Engineer: The target is 6-carboxy-5,6,7,8-tetrahydropterin synthase from Eubacteriales: MKYHRLKYRLCMQHSFDGKIEHKHQHLIEIEIVARQMEEDFLEFASMNSILEEVFGPYQYKYLNEYPEFEGDTSIEHLGEVFYGKVKHALEEQHWKFARFEISETPLRIYAIVEETF

The starting binder is a nanobody: EVQLVESGGGLVQPGGSLRLSCAASGFDFKYYLMYWVRQAPGKGLEWVATIGWRKGTTYYVDSVKGRFTISRDNAKKSLYLQMNSLRAEDTAVYYCARTFGYPKDLRALVNRIDYRGQGTLVTVSS

Where do they meet?

Analyst: The binder's CDR loops cover target helix residues from His77 to His88 and an acidic, mostly loop stretch from Glu65 to Asp72. Numbering is sequential along each chain, with no antibody scheme. The complexes are modeled, and every binding outcome is a prediction drawn from them rather than a measurement.

Engineer: What does G52R+K55T do in CDR2?

Analyst: It is predicted to diminish binding sharply. In the start, binder Gly52 grazes target Glu70, while Lys55 forms a salt bridge with target Asp72. The mutant cannot be placed reliably, so its contacts are unknown. Crowding by arginine and loss of the charge pair are both plausible causes.

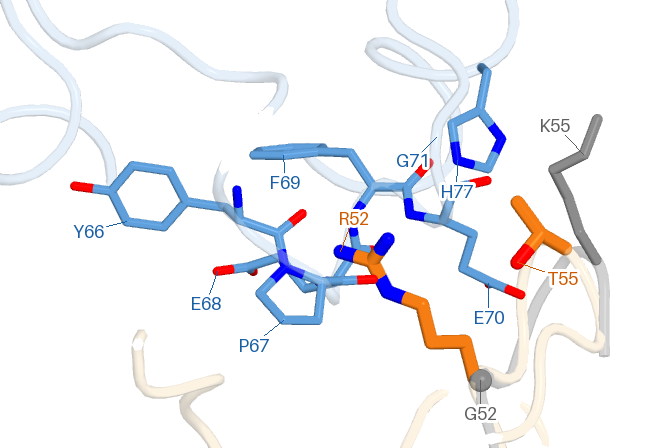
G52R+K55T is overlaid on the earlier pose near target Glu70 and His77, with old side chains gray, new ones orange and target residues blue. Only one of the repeated predictions is pictured each time, with dashes for its possible hydrogen bonds; the text goes by what most predictions agree on, which may be fewer bonds.

Engineer: And Y59N+Y102R, spanning CDR2 and CDR3?

Analyst: Predicted binding is much weaker than the start's. Binder Tyr59 and Tyr102 rest against target Pro67 and Glu68, respectively, and hydrogen-bond to their backbones. With both rings replaced, no dependable complex emerges, and either mutation could be responsible.

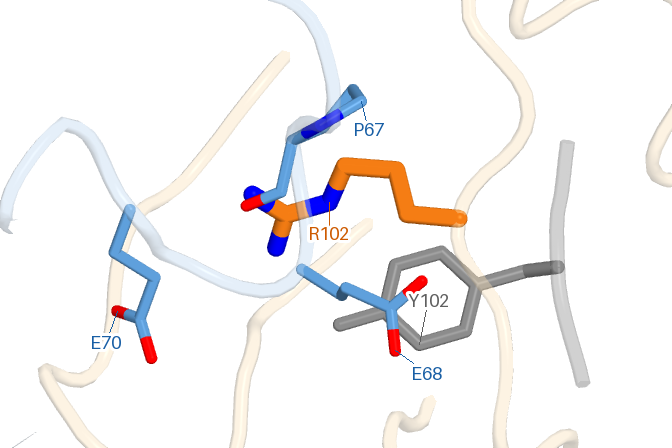
Y102R is overlaid on the earlier pose beside target Pro67, Glu68 and Glu70.

Engineer: What about R54T in CDR2?

Analyst: Predicted binding is improved, making this the best design so far. Like arginine, Thr54 hydrogen-bonds to target His77 and, through its backbone, to Glu70. It adds another hydrogen bond to Glu70 and trades contact with target Glu80 for Val81, while binder Trp53 reaches target Gly84. A short side chain with a hydroxyl seems to fit here better than a long, charged one.

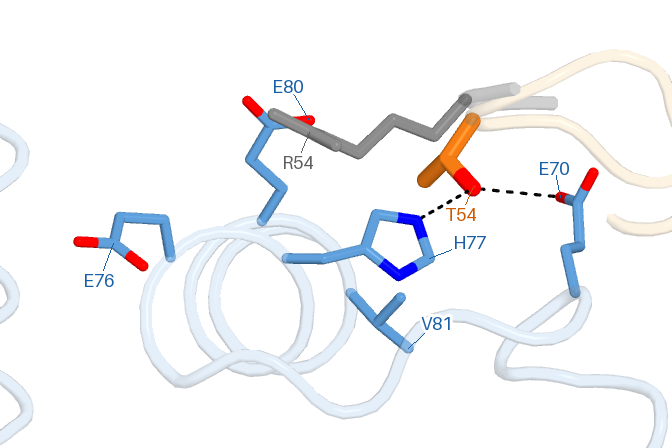
R54T is shown among target Glu70, His77, Glu80 and Val81.

Engineer: Keeping R54T, how does L106K in CDR3 fare?

Analyst: It is predicted to be deleterious. Binder Leu106 lies against target Pro67, whereas lysine finds no lasting partner, and binder Tyr102 loses its packing against target Glu68. Despite the acidic surroundings, the proline ring probably calls for a nonpolar neighbor.

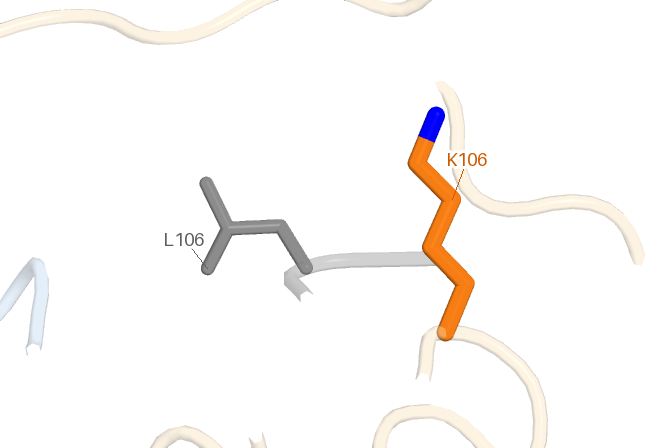
L106K is shown with the old binder overlaid on the new pose and no target residue near enough to draw.

Engineer: What happens with W53A+P103T, in CDR2 and CDR3?

Analyst: The pair is predicted to boost binding greatly, and joins R54T in the best design so far. Binder Ala53 keeps the backbone hydrogen bond to target Glu70 but gives up tryptophan's contacts with Val81 and Gly84. Binder Thr103 brushes target Tyr66, Pro67 and Glu68, where proline skimmed only Pro67.

Meanwhile, binder Tyr102 shifts its packing from target Glu68 to Pro57 and gains a hydrogen bond to the backbone of target Val54, though binder Tyr32 loses packing against target His88. Removing a bulky ring or a rigid proline may let the loops settle better, but neither mutation can take the credit alone.

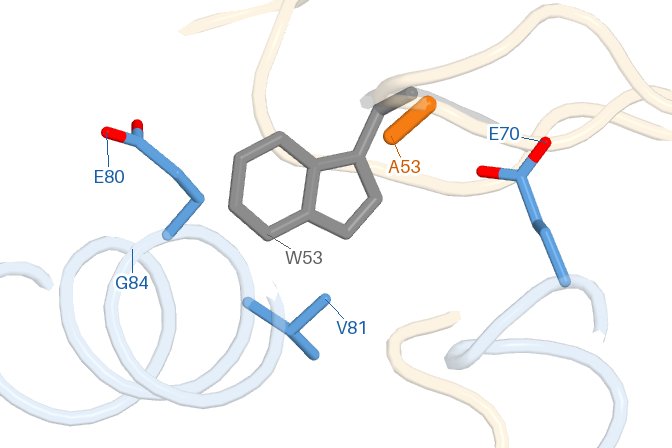
W53A appears with target Glu70, Glu80, Val81 and Gly84.

Engineer: On that background, what does K55R+K104R do?

Analyst: Predicted binding is essentially unchanged, so both lysines stay. In CDR2, Arg55 keeps the salt bridge to target Asp72 and adds one to Glu80. In CDR3, Arg104 preserves the bridge to target Glu65 and the contact with Tyr66. Either positive side chain appears to serve, with no evident gain from the extra bridge.

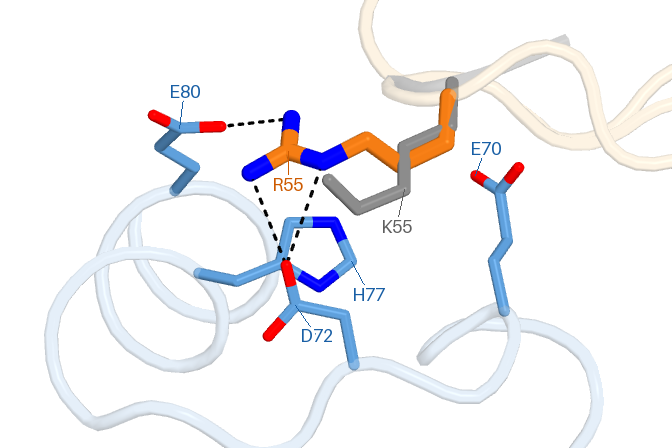
K55R is drawn with target Glu70, Asp72, His77 and Glu80.

Engineer: How about G52R+K55S?

Analyst: Predicted binding is greatly reduced. No reliable placement emerges to explain it, but serine cannot replace binder Lys55's salt bridge to target Asp72, and arginine may not fit where binder Gly52 approaches target Glu70.

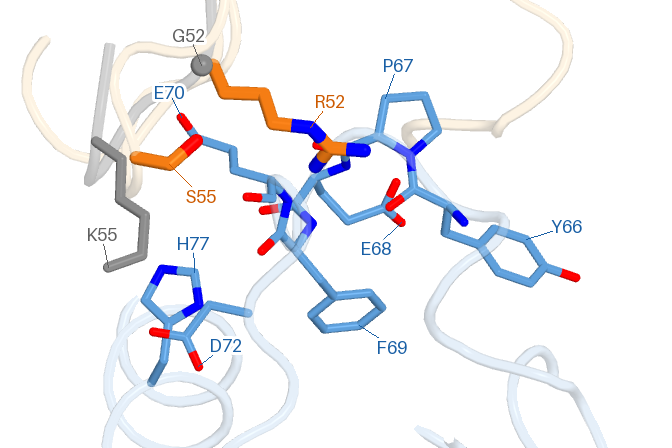
G52R+K55S is overlaid on the earlier pose near target Glu70, Asp72 and His77.

Engineer: And Y32R+G101L, in CDR1 and CDR3?

Analyst: This mutant is predicted to be strongly deleterious. Binder Arg32 hydrogen-bonds to target His88 as tyrosine does, but Leu101 loses glycine's faint contact with target Glu68. Next door, binder Phe100 leaves target Gly84, and Tyr102 loses its hydrogen bonds to target Val54 and Glu68, packing against Glu68 instead. That suggests a disturbed CDR3, although Y32R may contribute.

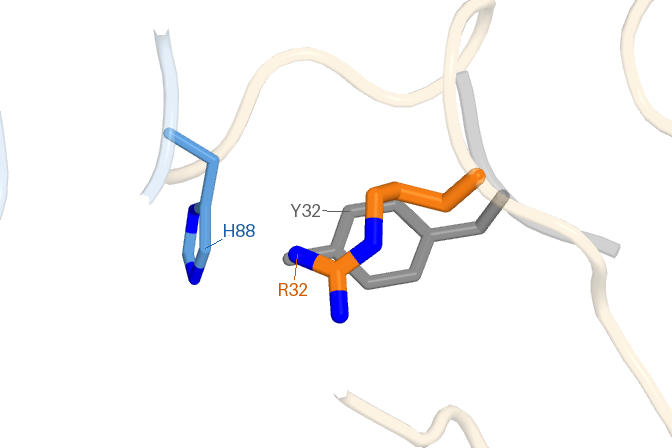
Y32R is shown beside target His88.

Engineer: What comes of A53V+G101R?

Analyst: Predicted binding is far weaker. Binder Val53 retains alanine's backbone hydrogen bond to target Glu70, and Arg101 grazes target Lys85 rather than Glu68. Binder Phe100 loses its packing against target Gly84 and Lys85, while target Glu68 gains packing from binder Tyr102 and loses it from Leu33. CDR3 may need glycine's small size or flexibility, but the valine's effect cannot be separated out.

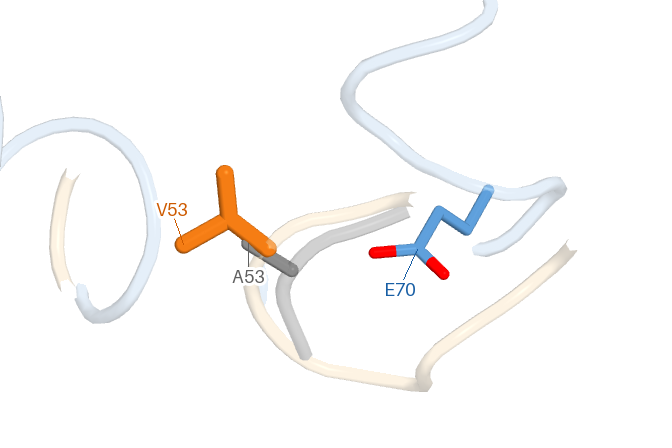
A53V appears next to target Glu70.

Engineer: What does K55T do by itself?

Analyst: It is predicted to diminish binding severely. Binder Lys55 lies along target Glu70 and His77 and pairs with Asp72, whereas the threonine mutant has no trustworthy pose. Since arginine is tolerated, a long, positive side chain seems to be the requirement. Losing Lys55 could therefore explain both G52R mutants, leaving the effect of G52R itself unknown.

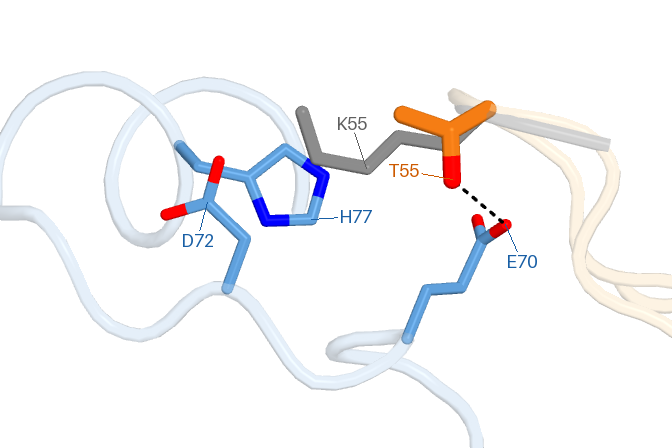
K55T is drawn with target Glu70, Asp72 and His77.

Engineer: How does L33Y+T103I, in CDR1 and CDR3, compare?

Analyst: Predicted binding is much weaker than for the best design so far. Binder Tyr33 sits against target Glu68 just as leucine does. Binder Ile103 still skims target Tyr66 and Pro67, losing only a light touch on Glu68. These small differences do not explain the drop.

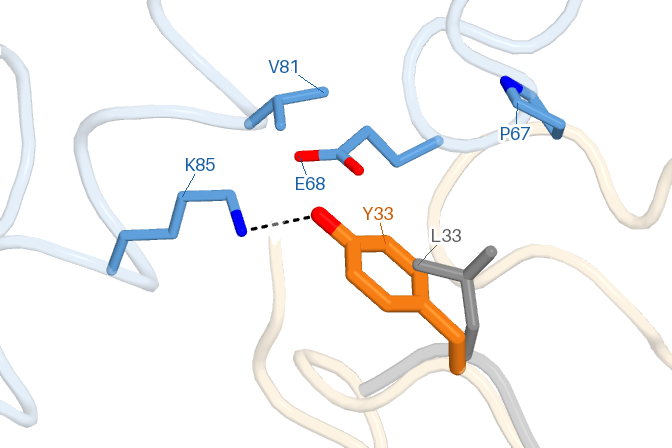
L33Y is shown among target Pro67, Glu68, Val81 and Lys85.

Engineer: And L106I?

Analyst: It is predicted to be highly deleterious. Isoleucine keeps leucine's contact with target Pro67, yet binder Phe100 parts from target Gly84, and Tyr102 loses its backbone hydrogen bond to target Glu68. Branching nearer the backbone may shift CDR3. Together with L106K, this suggests that both shape and nonpolar character matter here.

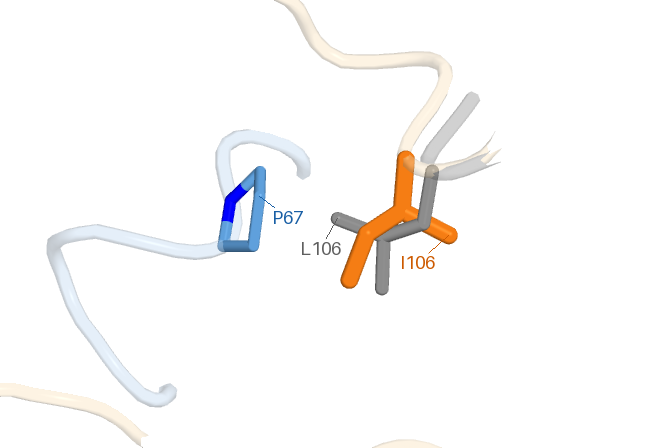
L106I appears beside target Pro67.

Engineer: What about F100W in CDR3?

Analyst: Predicted binding is reduced. Both residues lie against target Gly84, Lys85 and His88 and make a backbone hydrogen bond to Lys85, so the contacts offer no explanation. The larger ring may simply fit this helix surface less well.

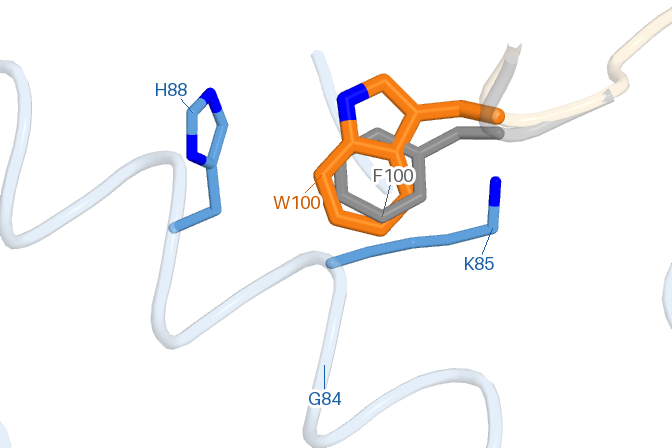
F100W is drawn with target Gly84, Lys85 and His88.

Engineer: How does Y59F fare?

Analyst: It is predicted to be neutral, and Tyr59 stays. Phenylalanine loses the hydrogen bond to the backbone of target Pro67 but still rests against that residue, which suggests the hydroxyl is dispensable.

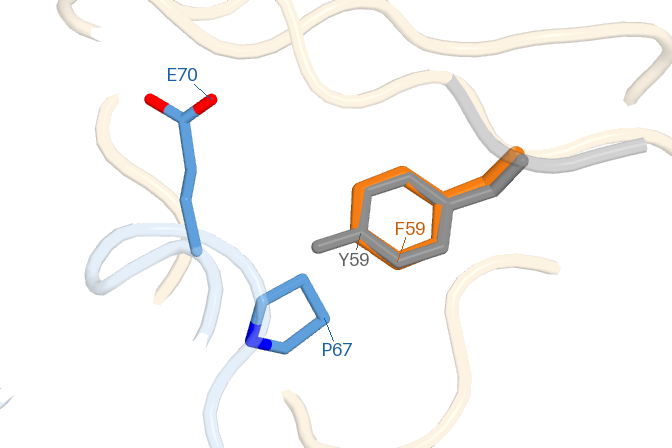
Y59F is shown near target Pro67 and Glu70.

Engineer: What does T57Y do in CDR2?

Analyst: Predicted binding is about the same, so Thr57 is retained. Tyrosine gives up the side-chain hydrogen bond to target Glu70 while keeping the backbone bond and the packing. This position appears to depend little on threonine's own hydroxyl.

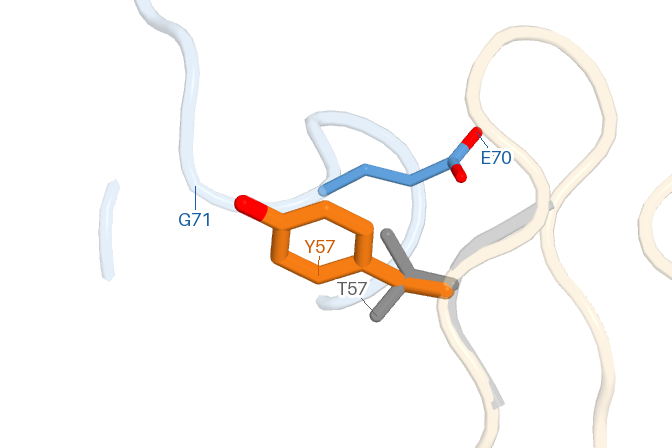
T57Y appears with target Glu70 and Gly71.

Engineer: And Y59M?

Analyst: That mutation is predicted to diminish binding greatly. Methionine fails to hold tyrosine's contact with target Pro67. Binder Phe100 also loses target Gly84 and Lys85, although binder Tyr32 and Tyr102 gain packing against target His88 and Tyr66, respectively. Given that phenylalanine is tolerated, a flat aromatic ring probably supports the proline in a way a flexible chain cannot.

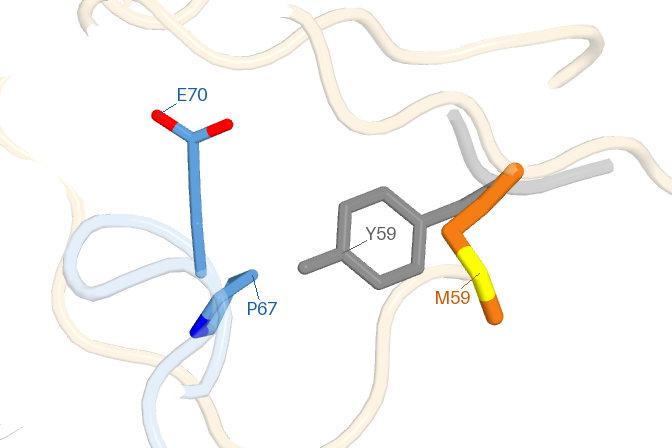
Y59M is drawn beside target Pro67 and Glu70.

Engineer: Which design comes out best overall?

Analyst: The one carrying W53A+R54T+P103T, whose predicted binding is far stronger than the start's and whose interface is modeled with confidence: EVQLVESGGGLVQPGGSLRLSCAASGFDFKYYLMYWVRQAPGKGLEWVATIGATKGTTYYVDSVKGRFTISRDNAKKSLYLQMNSLRAEDTAVYYCARTFGYTKDLRALVNRIDYRGQGTLVTVSS

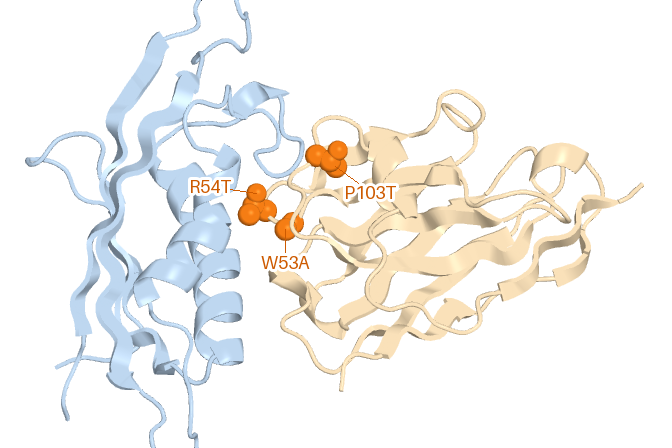
The whole final complex shows the target in pale blue and the binder in pale orange, with the side chains from W53A+R54T+P103T as orange spheres.

Engineer: What does this target want from a binder?

Analyst: The predictions favor a CDR2 whose backbone, from position 53 to 57, hydrogen-bonds to target Glu70, with a small, polar threonine at 54 and lysine or arginine at 55 to reach target Asp72. Target Pro67 is best served by an aromatic ring at binder position 59 and leucine at 106. In CDR3, they favor Phe100 against the target helix, and the best design also has Tyr102 reaching target Val54 and Pro57 and a positive residue at 104 beside target Glu65. Binder Ala53 and Thr103 are favored as a pair.

On the binder, the predictions argue against a short, uncharged residue at 55, methionine at 59, tryptophan at 100, and lysine or isoleucine at 106. Large replacements for Gly52 or Gly101, and the L33Y+T103I combination, also merit caution, though that evidence comes only from paired mutations.